Designing a minibinder against TFB5

The starting design is an 85-residue minibinder with a strand near its N-terminus, followed by two helices. It has no reliably predicted placement on its target, general transcription and DNA repair factor IIH subunit TFB5 from Sordariomycetes. All structures and mutation effects described here are computed, not measured.

Target sequence: MPRAIRGVLIECDPSIKSIIVNIDSKNHDYIIEDLDEERVVVKENMVALLKQKLEDRLKENLPPAQNQAPSEDEKDKNPTASQTQASPSPSP

Starting design: DDDRIRFVFAFDLINAADADPSSVINSLTSQVSVLRRLKRRSKRAARALLRVFRRHLRRLRRAHPEVAGEIEELMEQMEEILESD

Here is the predicted structure of the unmutated complex.
Amino acid sequence: MPRAIRGVLIECDPSIKSIIVNIDSKNHDYIIEDLDEERVVVKENMVALLKQKLEDRLKENLPPAQNQAPSEDEKDKNPTASQTQASPSPSP
Amino acid sequence: DDDRIRFVFAFDLINAADADPSSVINSLTSQVSVLRRLKRRSKRAARALLRVFRRHLRRLRRAHPEVAGEIEELMEQMEEILESD
């Protein structure tokens, strides 16, 4: 369908920009135009997948112990404050 | 890490062959604003984006002679943005 292609301008660190370019290099499915070291235009319909792949790449470099208690509800924000320690991640 | 990535703005890149004239003009008006904002952040990036916009505008101008004059005026506005200051 000859339609407009919606682009999203992403601004990010050069290190993240390099990862995005690497992800795109396989099939060139994501980047419409590489603007500079910190900016790139990507296809809007690919943004969600790009974010997922980028998070996967960045999590490979992060230790899994970096976790404050968002998964456990030891606070009273939910009505059942210490309903369980249902956090699947190890405690910090 | 998601905080290191900003999704600044979205805009349309219209396929020249089949875009309807009203969509063309609306998209171009949006692109002028995007270009102005990007120039304030990086003139080099704004020039690169203008090259993308010009490529599409040339196709649109050929495909839509009924608004070619309006397209030319918008192209000139974009170029003046990069020449200002």

Each mutant is made from, and compared with, the working design, meaning the best one so far. Mutations are always in the binder.

1. Q: Would F11N+V52N bind more weakly than the starting design, or more strongly? A: More weakly, the prediction says. A strand phenylalanine and a second-helix valine both become polar amides. Losing hydrophobic surface may hurt folding or docking, but neither design settles on the target, and the two effects cannot be separated.

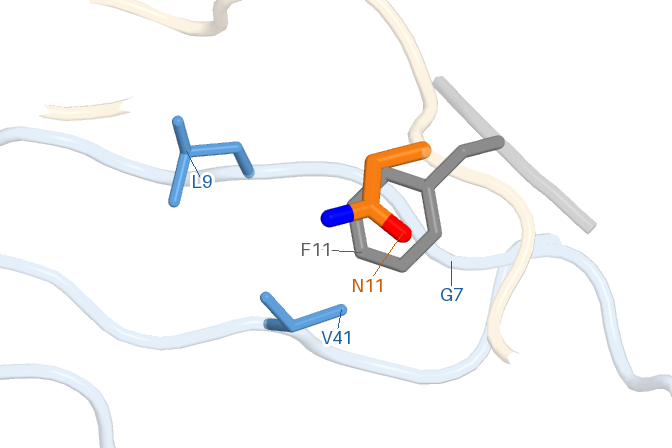
F11N, with the old side chain in gray, the new one in orange and target G7, L9 and V41 in blue. Here and below, any dashes link polar atoms that lie close in one sampled model; the text follows the consensus of the predictions, so the two can differ.

2. Q: Does the I5Q mutant bind less or more avidly than the working design? A: Less avidly, as modelled. Placement is uncertain before and after, so no contact explains the drop. This strand position may prefer a hydrophobic side chain to an amide.

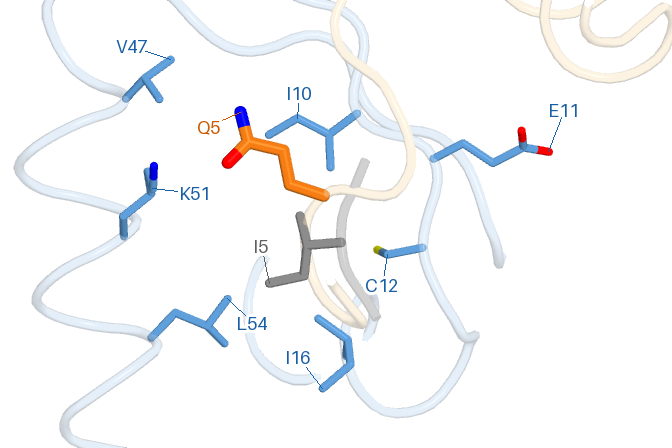
I5Q, with target residues including I10, C12 and I16.

3. Q: Should A10N+L13E bind worse than the working design? A: Yes, it is predicted to bind worse. Two nonpolar strand residues give way to an amide and an acid. The binder still finds no dependable position, so the cause remains open, and either mutation could be responsible.

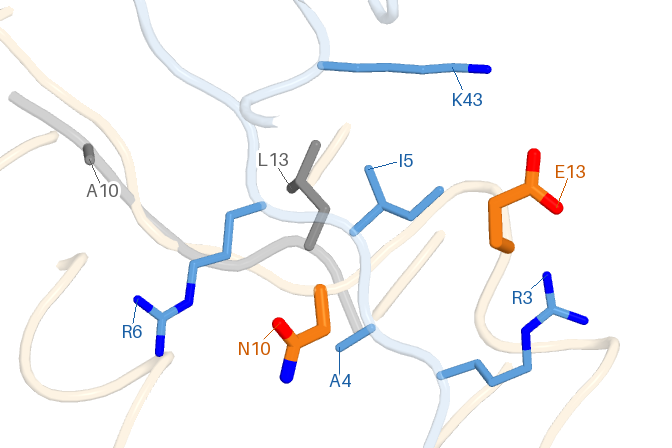
A10N+L13E, with the old binder laid onto the new pose and target R3, A4, I5, R6 and K43 drawn.

4. Q: Does R6K leave affinity intact? A: Yes, predicted affinity is about the same. Where the arginine has no reliable placement, binder K6 forms a backbone hydrogen bond with target E11. That bond needs no particular side chain, and the swap preserves the strand's positive charge. The mutation is not kept.

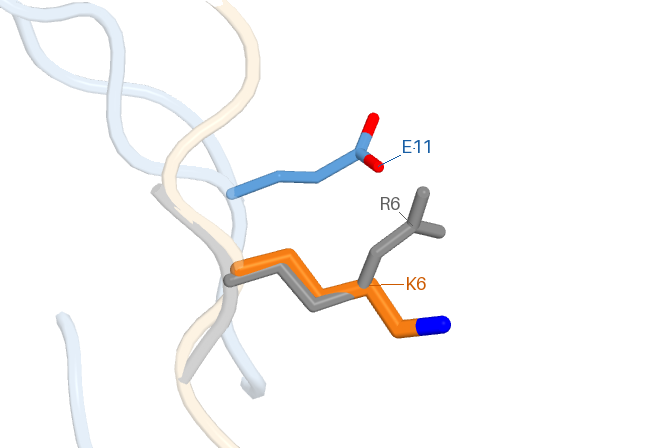
R6K, with target E11.

5. Q: Would I5M bind more weakly or more strongly? A: Probably neither, as the predictions are roughly equal. With the binder still unplaced, there are no contacts to compare. Methionine, unlike glutamine, keeps this strand position hydrophobic, which may be why it is tolerated. The working design retains I5.

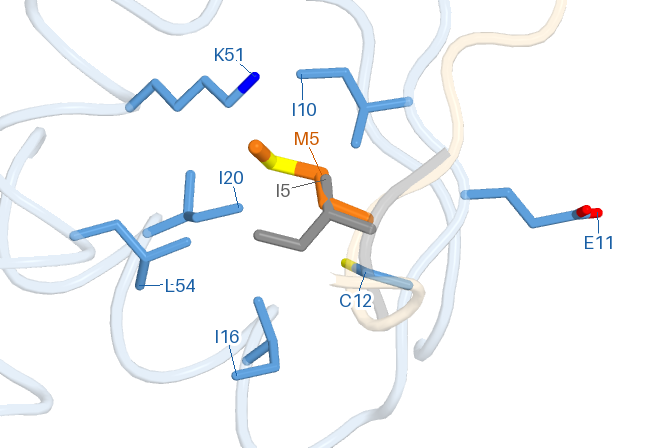
I5M, with target residues including I10, C12, I16 and I20.

6. Q: Does D2E bind less or more avidly? A: About equally, by computation. This loop residue near the binder's N-terminus grows longer but stays acidic. It makes no lasting contact with the target in the mutant, which is set aside.

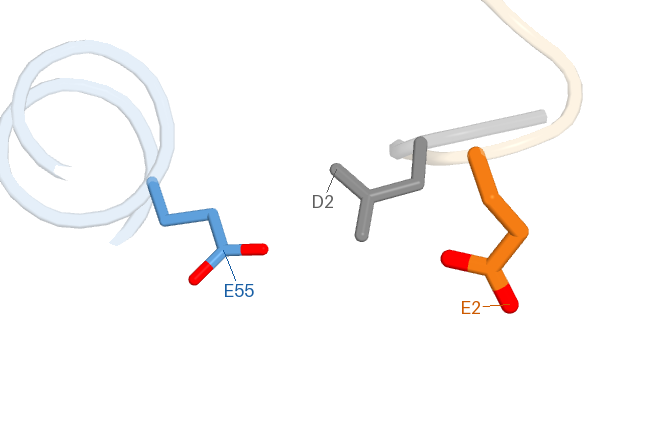
D2E, with target E55.

7. Q: Should D2S+D20S bind worse than the working design? A: No, it is expected to bind about as well. Both loop positions lose a negative charge. Binder S2 only grazes target K51 and E55, and binder S20 has no consistent partner, so neither seems to contribute much. The starting design stays.

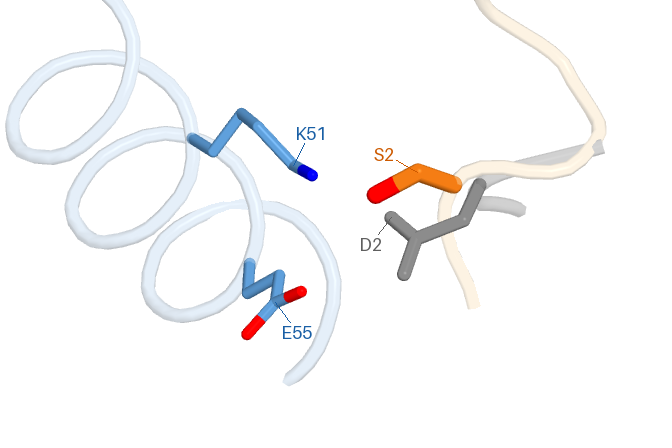
D2S, with target K51 and E55.

8. Q: Does A45S leave affinity unchanged? A: No, predicted affinity increases. The alanine version has no settled placement, whereas S45, in the binder's second helix, hydrogen-bonds to target E11 and R39. A small hydroxyl can both donate and accept hydrogen bonds, which suits this oppositely charged pair and may help locate the helix on the target's sheet. A45S is carried forward.

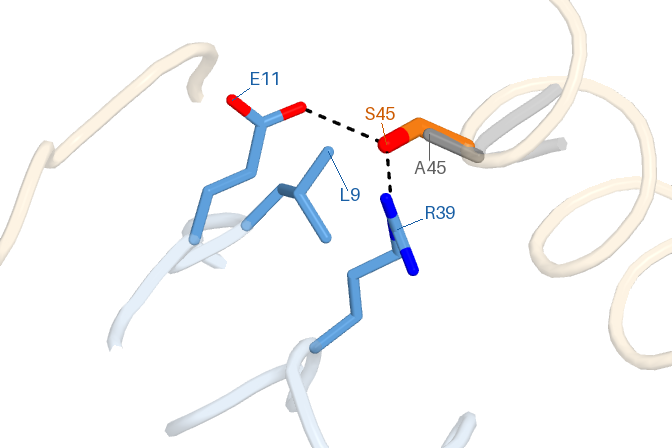
A45S, with the old binder laid onto the new pose and target L9, E11 and R39 drawn.

9. Q: Would F9E bind more weakly or more strongly than the working design? A: More strongly, the prediction says. Phenylalanine and glutamate make the same backbone hydrogen bond with target L9, so the contacts do not explain the gain. Possibly this strand side chain is exposed to water, where a charge is more comfortable than an aromatic ring. F9E is kept.

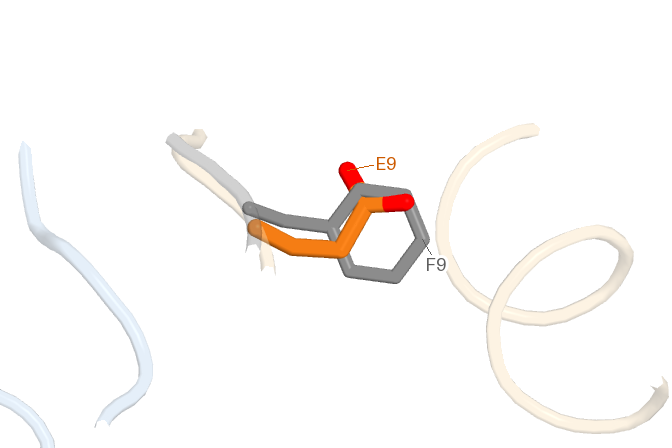
F9E, with no target residue near enough to draw.

10. Q: Does R4L+R44D bind less or more avidly? A: Less avidly, as modelled. The binder's loop residue R4 forms a salt bridge and a backbone hydrogen bond with target D13 and rests against D13 and I16. Leucine lies against target L54 and L58 instead, and binder I5 loses its contact with target I16. In the second helix, R44D removes a like charge beside target R39, but the aspartate hardly reaches that residue. Binder R51 gains a hydrogen bond to the backbone of target L35. Losing D13 plausibly outweighs any benefit, though this pair cannot establish that.

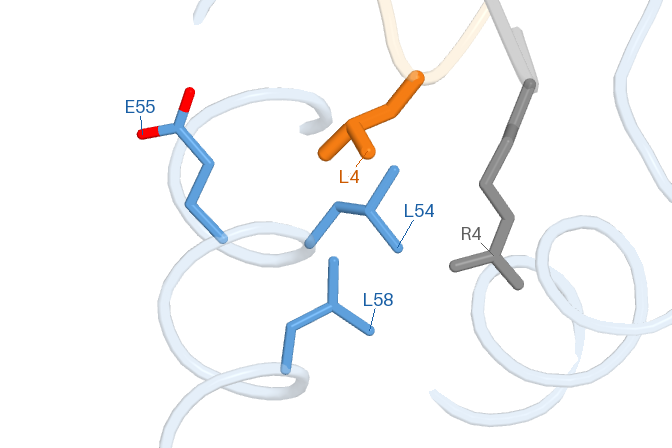
R4L, with the old binder laid onto the new pose and target L54, E55 and L58 drawn.

11. Q: Should L13Y bind worse than the working design? A: Yes, worse binding is predicted. Tyrosine keeps the strand's backbone hydrogen bond with target I5, adds packing against target I32 and E33, and hydrogen-bonds to E33. Binder V52 also meets target L35. These gains do not account for the decline, although accommodating the larger ring may carry a cost.

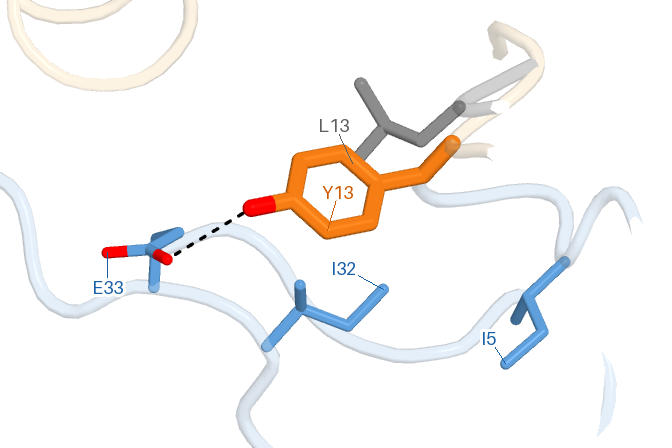
L13Y, with target I5, I32 and E33.

12. Q: Does R4M leave affinity intact? A: No, computed affinity drops. Like leucine, methionine leaves target D13 and I16, here for L54, E55 and L58. Binder I5 again loses target I16, while binder R6 gains packing against target E11. With position 4 changed alone, the result suggests that hydrophobic contact with the target's helix cannot replace arginine's pairing with D13.

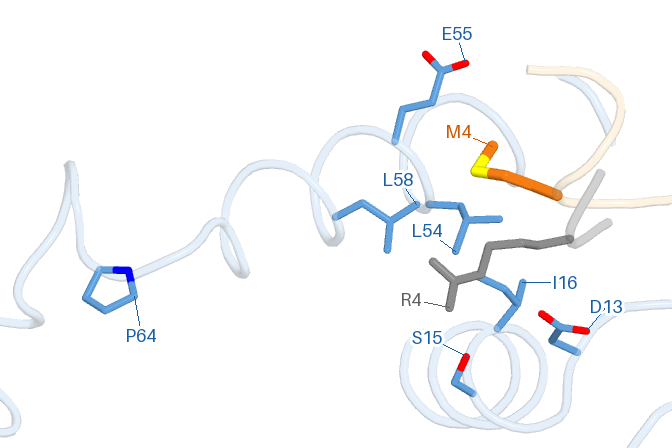
R4M, with target residues including D13, I16, L54, E55 and L58.

13. Q: Would V8L+D18E bind more weakly or more strongly? A: More strongly, by prediction. Like valine, the strand's leucine pairs with the backbone of target L9 and lies against L9 and E11, perhaps filling the space better. In the loop, binder D18 only brushes target M1 and R3, whereas E18 packs against R3 and makes a backbone hydrogen bond with it. Binder S42 also gains a hydrogen bond to target E11. Neither mutation can take sole credit, and both are kept.

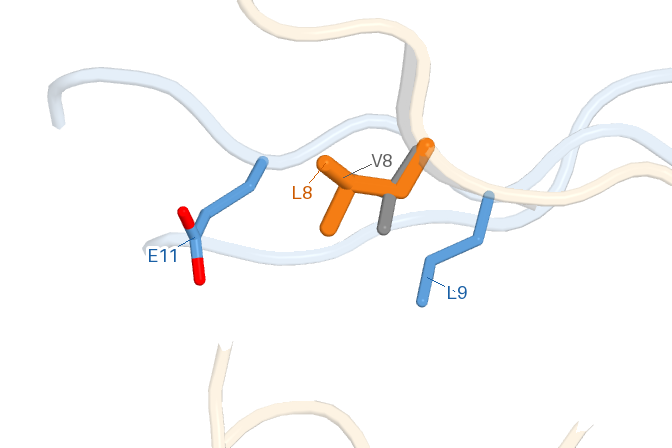
V8L, with target L9 and E11.

14. Q: Does R51Y bind less or more avidly? A: Far less avidly, as modelled. R51, in the binder's second helix, makes only glancing contact with target L35 and D36, yet the mutant loses any reliable placement. So light a contact hardly explains so large a drop. A flexible positive side chain may suit this acidic neighbourhood better than a rigid, neutral ring.

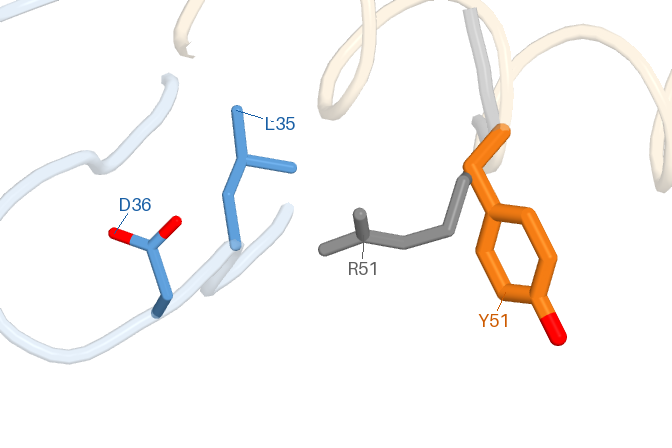
R51Y, with the mutant laid onto the earlier design's pose and target L35 and D36 drawn.

15. Q: Should D2N+A10S bind worse than the working design? A: No, it is predicted to bind better. Loop position 2 has no lasting target contact either way. In the strand, binder A10 skims target R6, G7, V8 and E44, while S10 hydrogen-bonds to E44. A compact hydroxyl meeting a carboxylate is a plausible source of the gain, but neither mutation is tested alone. Both are carried forward.

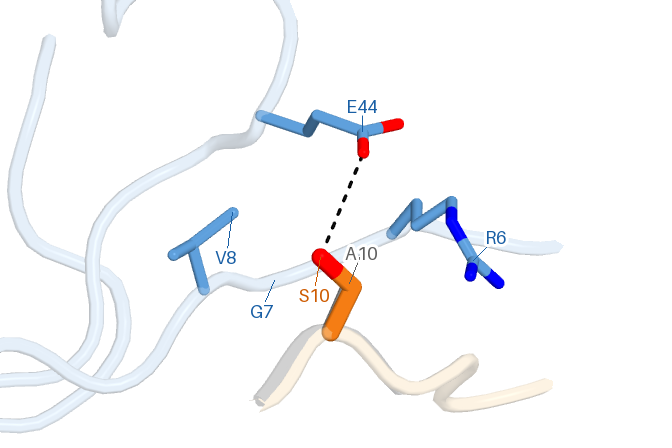
A10S, with target R6, G7, V8 and E44.

16. Q: Does I5F+D12Y leave affinity intact? A: No, predicted affinity falls sharply. Binder I5 rests against target I10 and C12, while phenylalanine shifts to C12, I16 and L54. Further along the strand, binder D12 trades its salt bridge with target R6 for tyrosine packing against target A4 and R6. Binder S10 switches its hydrogen bond from target E44 to R6, and binder R4 loses its packing against target D13. Added bulk, lost charge pairing or both may be responsible. Neither mutation is kept.

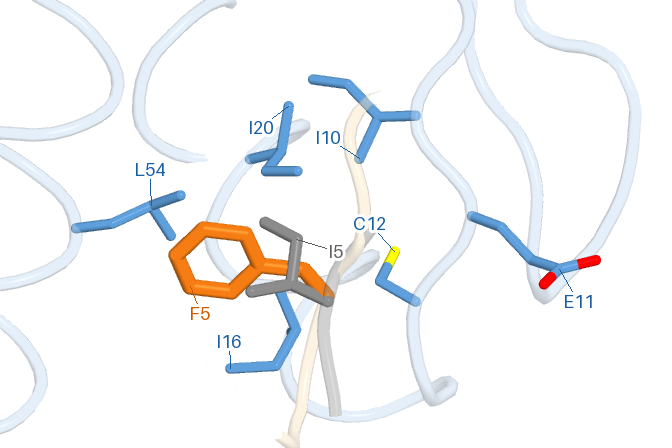
I5F, with target residues including I10, C12, I16 and L54.

The best design overall carries D2N+V8L+F9E+A10S+D18E+A45S. It is predicted to bind far better than the start, with a confidently modelled interface.

Final design: DNDRIRFLESFDLINAAEADPSSVINSLTSQVSVLRRLKRRSKRSARALLRVFRRHLRRLRRAHPEVAGEIEELMEQMEEILESD

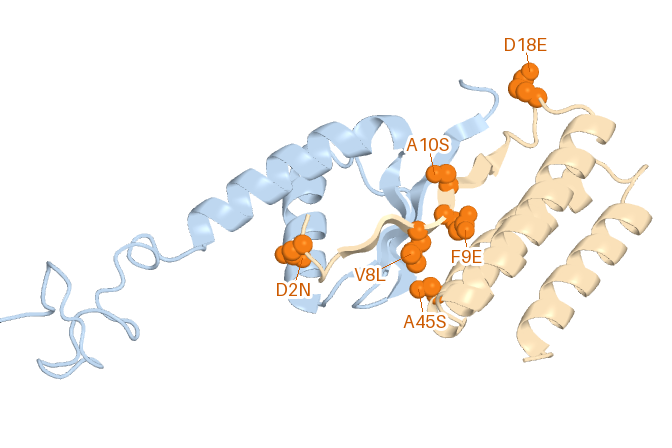
The whole final complex, with the target in pale blue, the binder in pale orange and side chains that differ from the start as orange spheres.

The predictions favor a binder strand that pairs with the target's sheet. Binder R4, R6, L8, E9, F11, L13 and N15 form backbone hydrogen bonds along the target from D13 back to R3. Hydrophobic side chains support this pairing: binder I5 against target I10 and C12, F7 against target V8, I10, V47 and K51, F11 against target G7 and V41, and L8 and L38 against target L9. From the second helix, A48 meets target L35.

Around these contacts, the favored design matches charges, pairing binder R4 with target D13, R6 with target E11, D12 with target R6, and R55 with target E33. Small hydroxyls suit binder positions 10, 42 and 45, which reach target E44, E11 and R39. Glutamate is preferred to phenylalanine at binder position 9.

The predictions argue against hydrophobic replacements for binder R4, glutamine at position 5 and tyrosine at 13 or 51. They also disfavor F11N+V52N, A10N+L13E and I5F+D12Y as pairs. Extra contacts from a larger side chain do not by themselves mean better predicted binding to this target.